Client: The target is a bacterial DUF559 domain-containing protein, with this sequence: MKENLKNLIKVTVRNLRKNQTKAEAKLWEALRGRQLQGKKFLRQFPIVFKWQNRERFIIADFYCHGAKLVVELDGGIHEQQKEYDELRDYVLKSLGLKVLRITNETIENDFEKALALIAFQLEK

The starting nanobody, numbered sequentially like the target, is: QVQLVETGGGLVQAGGSLRLSCVASGGTSSVFPMGWFRQAPGKERDFVAGIDFFLEFTYYQDSVKGRFTISRDNAKNTVYLQMNSLKPEDTAVYYCKAGRNPGRSLGSGNSVWGRGTLVTVSS

In silico complex, binder last:
Amino acid sequence: MKENLKNLIKVTVRNLRKNQTKAEAKLWEALRGRQLQGKKFLRQFPIVFKWQNRERFIIADFYCHGAKLVVELDGGIHEQQKEYDELRDYVLKSLGLKVLRITNETIENDFEKALALIAFQLEK
Amino acid sequence: QVQLVETGGGLVQAGGSLRLSCVASGGTSSVFPMGWFRQAPGKERDFVAGIDFFLEFTYYQDSVKGRFTISRDNAKNTVYLQMNSLKPEDTAVYYCKAGRNPGRSLGSGNSVWGRGTLVTVSS
Repeated sequence: MKENLKNLIKVTVRNLRKNQTKAEAKLWEALRGRQLQGKKFLRQFPIVFKWQNRERFIIADFYCHGAKLVVELDGGIHEQQKEYDELRDYVLKSLGLKVLRITNETIENDFEKALALIAFQLEK
Repeated sequence: QVQLVETGGGLVQAGGSLRLSCVASGGTSSVFPMGWFRQAPGKERDFVAGIDFFLEFTYYQDSVKGRFTISRDNAKNTVYLQMNSLKPEDTAVYYCKAGRNPGRSLGSGNSVWGRGTLVTVSS
């Protein structure tokens, strides 16, 4: 990996961790410290891959290595962004990762449902 | 903090063209997804077009495909929206948006909005 890409990843992750949304902060407080089923979650986790012969990265909102699970918080995007989301999901699945999307509304208004959805994905 | 400033809005007759610009400042943002949204009077803000530098991918709302083109000049930290064959239903305030999380959709958290630029398309 090129040195400037490593530095870009580092700065990006730091900024994301400092500037969490309310929903991200709420979920992190419930996931950190192995609080959910004893599983370790990381926040703002970089995933490096090759795309068209160049190194790229995606930063997952939350990642559990033990379950190969990416959890992403979604602001209720219109269907017209569907093509982008499908490509992103394809990339993550090609890396052997499961993707769970949870809306910010679910985090804010039905948090126990959000945790249950994640817990279900942790069961293998 | 990334700041976004849109320019290029105005009044144009149906069938005409406009080019919107969105200049990004205050960040290391060449790898962030960027795009355009619009809000017509009395309507919610809707997606128009997006560009992701890492995946080298552009995407559009169906109603603007073939008429609008999003492009990016990384040297100028600027995203453009070329709007051709404009229709009265394209009348809206156009907002630039930048994500701060590479590879996420523009609807995700940790994103920044510009102040908007008004486009009015007269019949």

Consultant: All the structures and binding changes here are computed predictions, not experimental observations.

Client: How does Thr28Ser + Phe54Leu in the binder affect recognition of the target?

Consultant: Predicted recognition is essentially the same, so the starting design remains the running best. Neither side chain at 28 touches the target steadily. In CDR2, Leu54 keeps the backbone hydrogen bond to target Arg56 and still meets target Phe57, though it loses the ring's packing against Arg56.

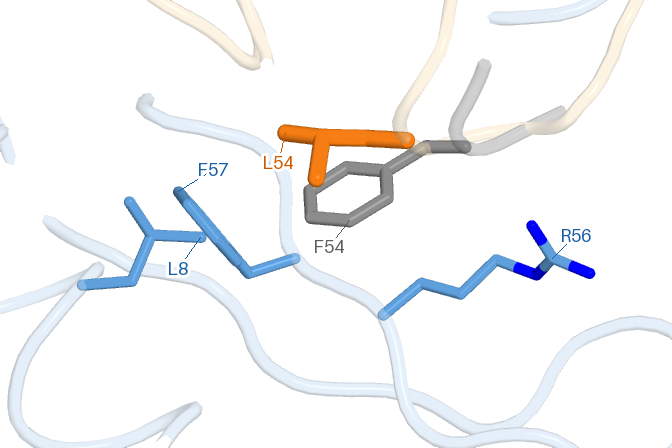
Phe54Leu near target Leu8, Arg56 and Phe57, with the old side chain gray, the new one orange and target residues blue. The close-ups each come from a single predicted structure, whose polar contacts are dashed; only those that persist from model to model count as bonds in the text.

Client: What is the expected effect of Asp52Leu + Phe57Asn + Ser108Leu + Gly109Trp?

Consultant: It is expected to diminish binding sharply, leaving no reliable bound structure. Binder Asp52 normally hydrogen-bonds to target Tyr84, while binder Phe57 lies against target Glu83, Tyr84 and Leu87. Losing that ring or crowding CDR3 with larger residues could each contribute.

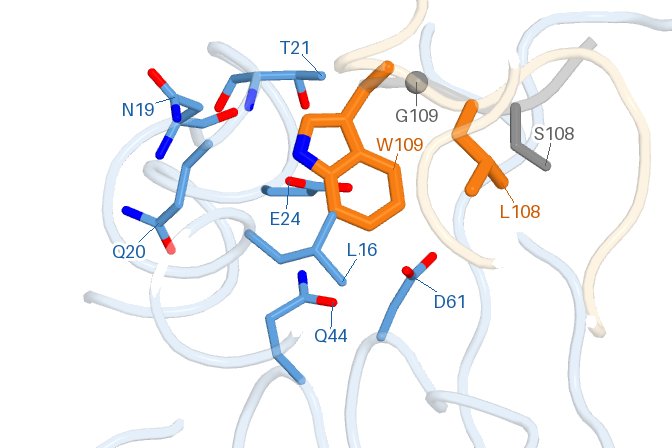
Gly109Trp and Ser108Leu overlaid on the earlier pose, near target Asn19, Thr21 and Glu24.

Client: Before I order Pro102Phe + Arg104Ile, does it hurt binding?

Consultant: Yes, predicted binding suffers badly, and the binder cannot be placed with confidence. In CDR3, Pro102 rests against target Thr12 and Phe57, and Arg104 forms salt bridges with target Glu24 and Asp61. Isoleucine cannot pair with those acids, a plausible part of the loss.

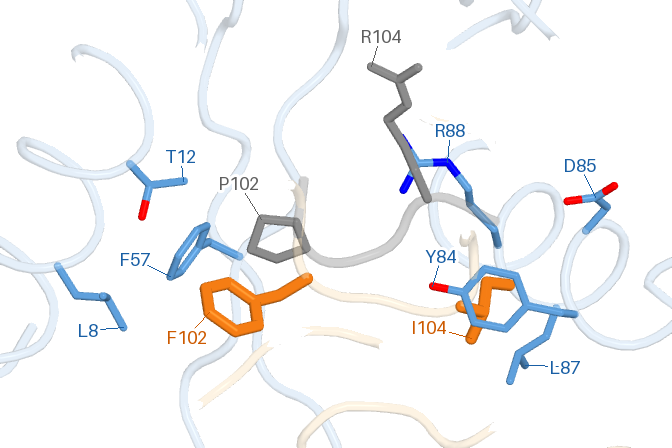
Arg104Ile and Pro102Phe overlaid on the earlier pose, near target Thr12, Phe57, Tyr84 and Arg88.

Client: What does Phe32Ser + Asn110Gly do to recognition?

Consultant: Predicted recognition hardly changes, and the pair is not kept. Binder position 32 loses contact with target Thr12, and 110 gives up target Leu16 and Glu24. Binder Arg100 moves in to touch Leu16 and form a salt bridge with Glu24, which may compensate.

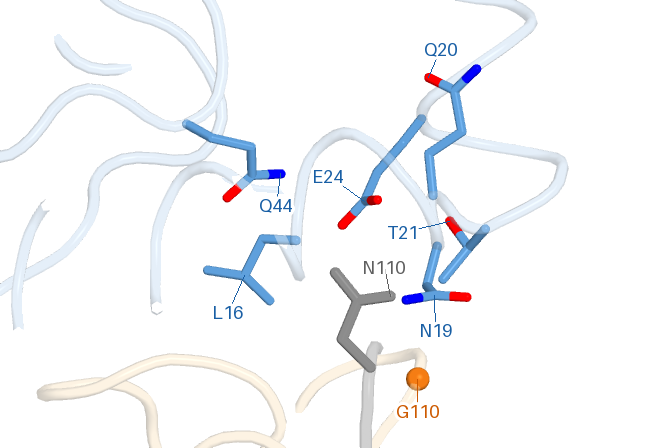
Asn110Gly near target Leu16, Thr21 and Glu24.

Client: What should I expect from Asp52Tyr + Arg104Tyr + Ser105Asn + Leu106Arg?

Consultant: Expect much weaker binding, with no dependable pose. Binder Asp52 and Ser105 originally touch target Tyr84, and the Leu106 backbone bonds to target Gln81. Position 104 again loses the charge that suits target Glu24 and Asp61, though the other swaps may share the blame.

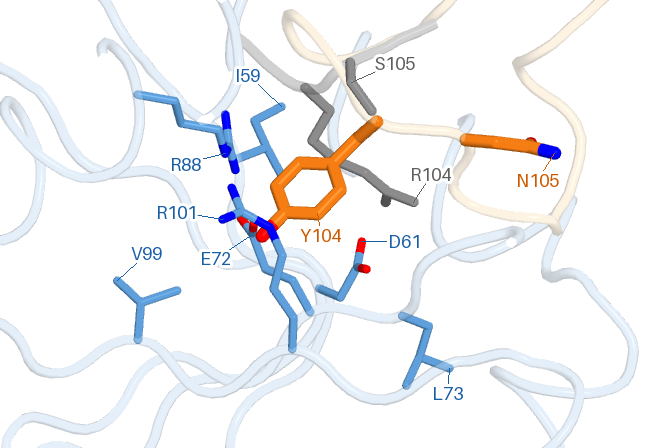
Arg104Tyr and Ser105Asn overlaid on the earlier pose, near target Asp61, Leu73 and Arg88.

Client: Would Phe53Ser + Gly103Arg hurt binding?

Consultant: Yes, severely in the prediction, which settles on no trustworthy complex. Binder Phe53 only grazes target Arg56, but the Gly103 backbone hydrogen-bonds to target Tyr84 and Arg88. Such a close approach probably leaves little room for arginine.

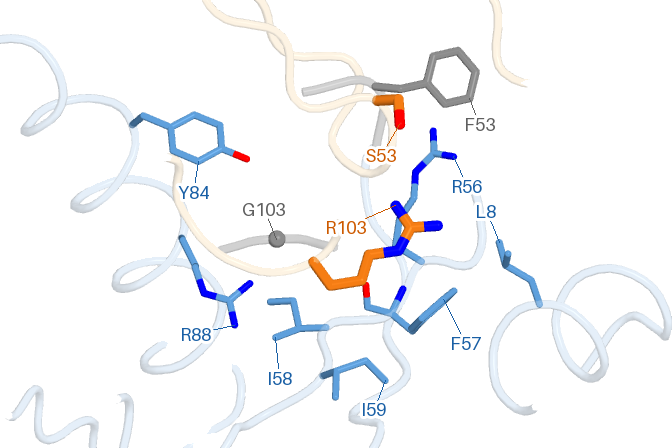
Gly103Arg and Phe53Ser near target Arg56, Tyr84 and Arg88.

Client: How well is the target recognised with Asn101Trp + Pro102Tyr?

Consultant: Predicted recognition suffers greatly, and the binding position becomes uncertain. Binder Asn101 had nestled against target Leu16 and Ile59, bonding to Asp61 and the Ile59 backbone. Adjacent large rings may not fit here, and replacing proline may loosen the loop.

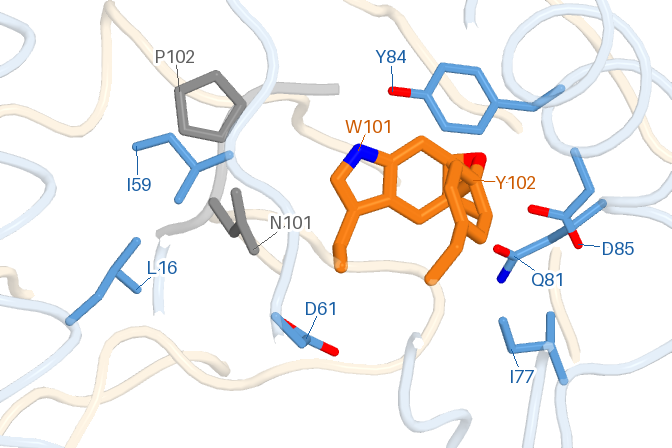
Pro102Tyr and Asn101Trp overlaid on the earlier pose, near target Leu16, Ile59 and Asp61.

Client: What is the expected effect of Arg100His + Asn101Tyr + Pro102Tyr + Asn110Ser?

Consultant: It is expected to weaken binding drastically, with no convincing pose. Binder Arg100 is peripheral, but Asn101 and Asn110 both touch target Leu16. This is another loss with a ring replacing Pro102, which hints that the spot by target Thr12 and Phe57 prefers something compact.

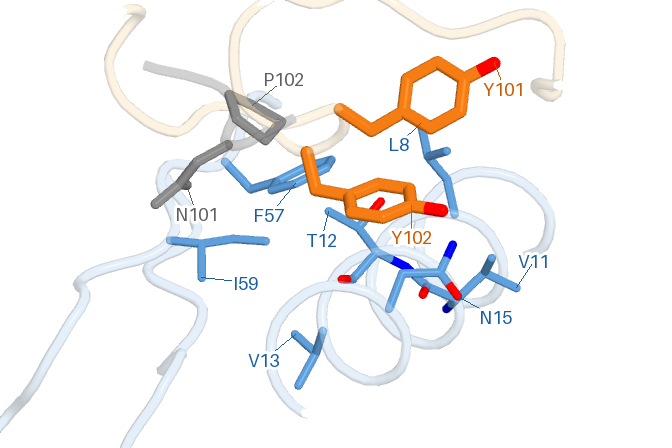
Pro102Tyr and Asn101Tyr overlaid on the earlier pose, near target Thr12, Asn15 and Phe57.

Client: Does Phe53Tyr + Tyr59Phe + Ser108Gly + Asn110Val hurt binding?

Consultant: Yes, predicted binding suffers. Binder positions 53 and 108 remain marginal, and Phe59 still lies against target Gln81 and Tyr84. Val110 meets target Thr21 instead of Leu16 and cannot hydrogen-bond to Glu24. Glycine lost that bond too without an overall penalty, so the contacts leave this drop partly unexplained.

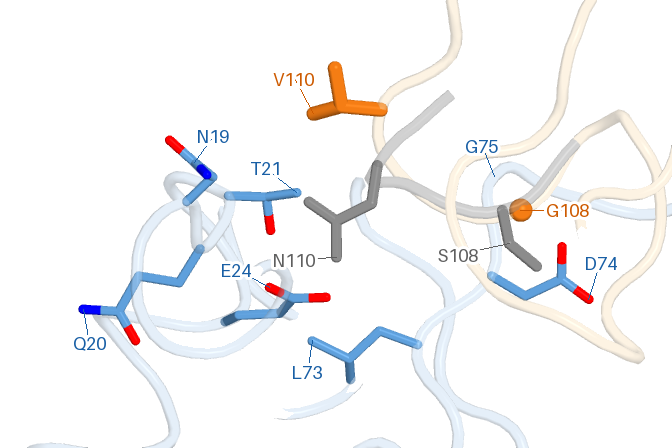
Asn110Val and Ser108Gly near target Thr21, Glu24 and Gly75.

Client: How does Tyr59Arg + Asn101His + Gly103Pro + Ser108Ile affect recognition?

Consultant: Predicted recognition falls steeply, and no credible pose emerges. The binder loses its Tyr59 ring beside target Gln81 and Tyr84, and its Asn101 amide beside target Asp61. Proline at 103 also restricts the backbone and removes its hydrogen-bond donor, though no single cause is isolated.

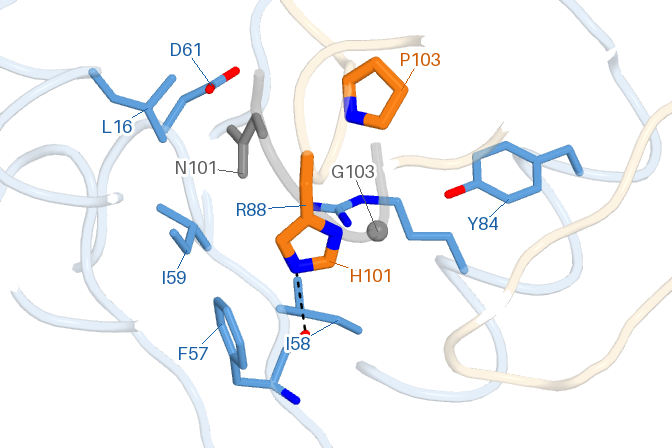
Asn101His and Gly103Pro near target Ile59, Asp61, Tyr84 and Arg88.

Client: What should I expect from Val31Leu + Asp52Val + Leu55Phe + Tyr59His?

Consultant: Expect essentially no effect on binding, so the running best stands. Binder Phe55 keeps target Phe49, Trp51 and Leu87 and adds Tyr84 and Val91, a greasy patch suited to a ring. That may offset Val52 losing the hydrogen bond to target Tyr84, and His59 trading target Gln81 and Tyr84 for Gln80. Leu31 still touches target Leu8.

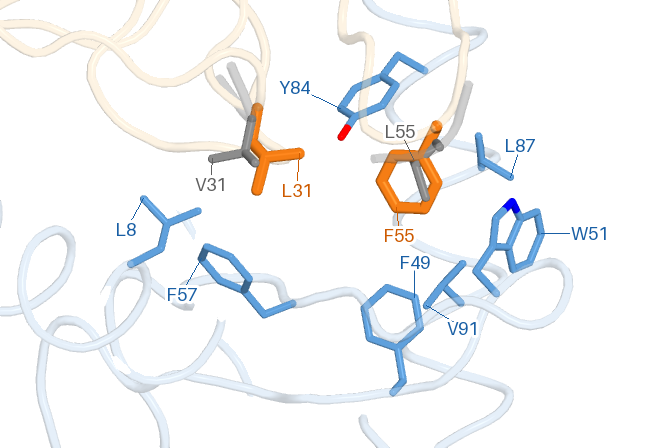
Leu55Phe and Val31Leu near target Leu8, Phe49, Trp51 and Val91.

Client: Before I order Val31Lys + Pro102Gly, does it hurt binding?

Consultant: Yes, binding is predicted to suffer. Binder Lys31 still reaches target Leu8, but Gly102 leaves target Phe57 and merely brushes Thr12 and Leu16. The pose shifts, and binder Asn101 loses its bonds to target Ile59 and Asp61. Proline probably both fills this spot and braces the loop.

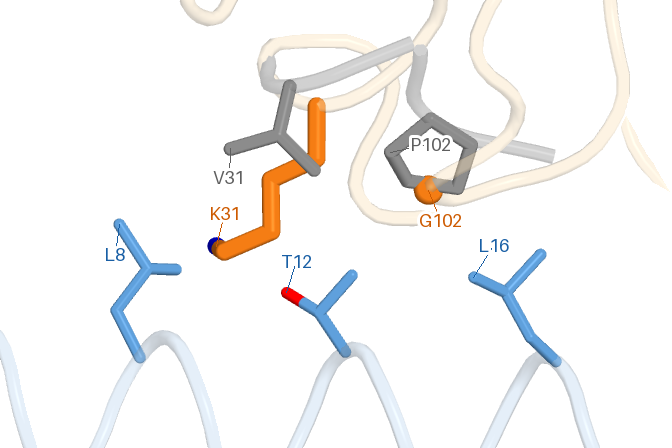
Pro102Gly and Val31Lys near target Leu8, Thr12 and Leu16, with the old binder overlaid on the new pose.

Client: What does Phe54Tyr + Asn101Phe + Arg104Lys + Asn110Tyr do to recognition?

Consultant: Predicted recognition improves, and this becomes the running best. The pose shifts, with binder Phe101 settling against the target helix at Thr12, Asn15 and Leu16. Lys104 keeps the salt bridge to target Asp61, bonds to Gln44 and takes over Asn101's bond to the Ile59 backbone. It gives up target Glu24, which Tyr110 hydrogen-bonds while covering Leu16 and Thr21. Tyr54 adds a bond to the target's Phe57 backbone.

No swap earns the credit alone. Rings at 101 fared badly in earlier combinations, so this one may depend on keeping Pro102 and Gly103, or on lysine taking over the polar role.

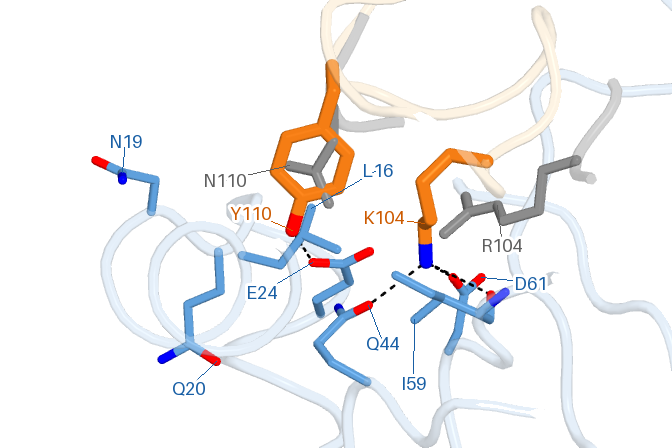
Arg104Lys and Asn110Tyr near target Leu16, Glu24, Gln44, Ile59 and Asp61.

Client: What is the expected effect of Leu55Val + Tyr59Asn + Phe101Leu + Gly109Leu on that design?

Consultant: It is expected to diminish binding greatly, leaving the pose unresolved. Smaller side chains replace binder Leu55 by target Phe49, Tyr59 by target Gln81 and Tyr84, and Phe101 by target Leu16. They may leave gaps, while Leu109 adds bulk near target Thr21.

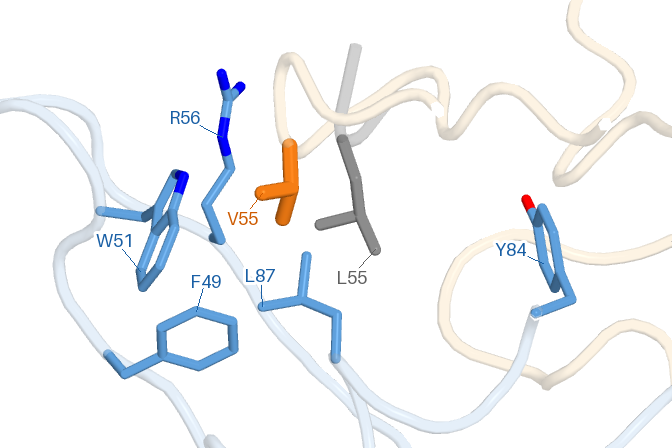
Leu55Val near target Phe49, Trp51, Arg56 and Tyr84.

Client: Would Glu56Asp + Gly103Asn hurt binding?

Consultant: Yes, predicted binding suffers heavily. The binder's shorter Asp56 keeps the salt bridge to target Arg54 but loses Arg56. Asn103 contacts target Phe57 and Ile58, but glycine's backbone pairing with target Ile59 disappears, as does binder Tyr54's bond to the Phe57 backbone. The new contacts seem a poor substitute.

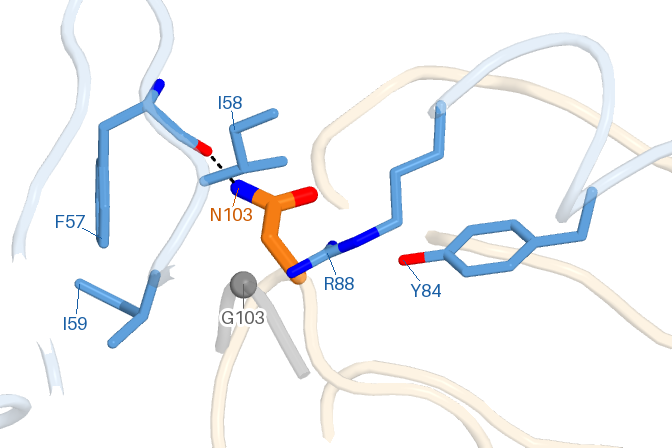
Gly103Asn near target Phe57, Ile58, Ile59 and Arg88.

Client: How does Phe32Tyr + Pro33Gln affect recognition?

Consultant: Predicted recognition improves greatly, making this the running best. Neither old CDR1 residue had a steady contact in the previous design. Tyr32 now just skims target Leu8, Gln33 makes no lasting contact, and the binder's Lys104 backbone gains a bond to target Tyr84. That hardly explains so large a gain, and a change in loop shape is only a guess.

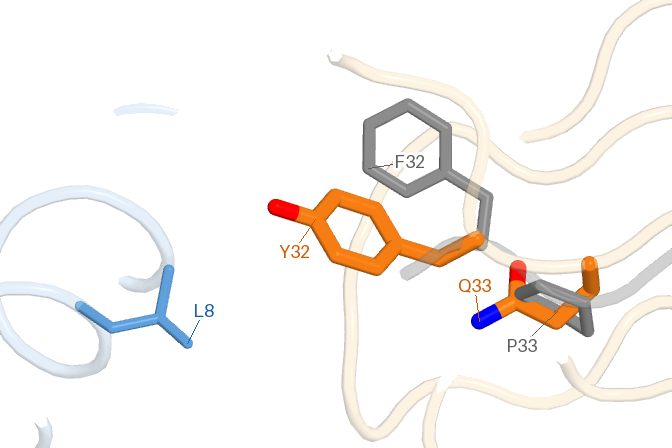
Phe32Tyr and Pro33Gln near target Leu8.

Client: What should I expect from Tyr32His + Phe57Val + Gly103Thr + Tyr110Pro?

Consultant: Expect much weaker binding. Binder Pro110 abandons tyrosine's contacts from target Leu16 to Glu24, along with its bond to Gln44. Val57 touches target Leu87 instead of Glu83 and Tyr84, and His32 leaves target Leu8. Thr103 still bonds to the target's Ile59 backbone but loses Arg88. Any of these could contribute.

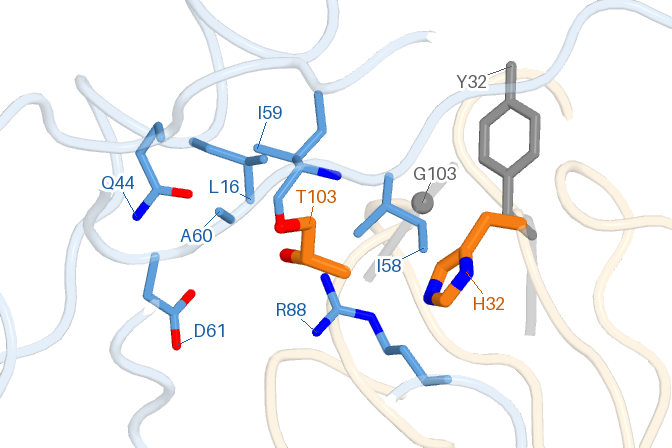
Gly103Thr and Tyr32His, with target Ile58, Ile59 and Arg88 among the residues drawn.

Client: Which design is best overall?

Consultant: The one carrying Phe32Tyr + Pro33Gln + Phe54Tyr + Asn101Phe + Arg104Lys + Asn110Tyr. It is predicted to bind far better than the start, with a confidently modelled interface, and its sequence is: QVQLVETGGGLVQAGGSLRLSCVASGGTSSVYQMGWFRQAPGKERDFVAGIDFYLEFTYYQDSVKGRFTISRDNAKNTVYLQMNSLKPEDTAVYYCKAGRFPGKSLGSGYSVWGRGTLVTVSS

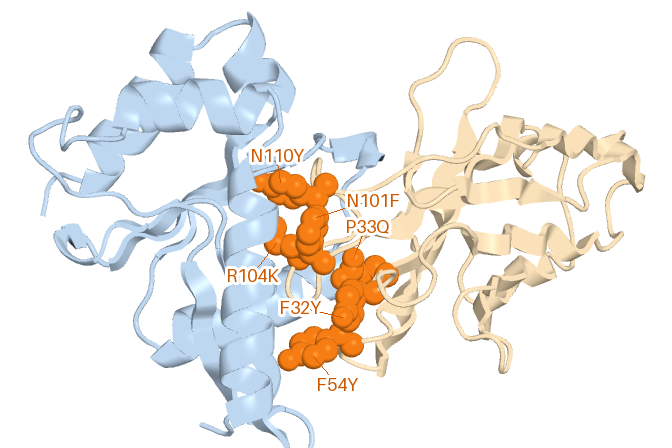
The whole final complex, with the target pale blue, the binder pale orange and side chains that differ from the start as orange spheres.

Client: So what does this target want from a binder?

Consultant: The predictions favor a closely fitted CDR3. That means phenylalanine at 101 against the target's Leu16 helix, compact proline at 102 by target Thr12 and Phe57, and glycine at 103 for backbone pairing with target Ile59. A positive charge at 104 meets target Asp61, and tyrosine at 110 offers both a broad surface and hydrogen bonding to target Glu24 and Gln44.

Around target Tyr84, they favor rings at binder 57 and 59 and a sizeable hydrophobic residue at 55, with Tyr54 along the target's Arg56–Phe57 strand. The framework adds contacts from binder Phe47 to target His78 and Lys65 to target Glu83. Keep Tyr32 and Gln33 together, although their predicted benefit is unexplained.

Avoid replacing Pro102 or Gly103, removing the charge at 104, or shrinking binder 55 and 57. Every trial doing so fares worse in the predictions, though always alongside other swaps, so each warning is an inference.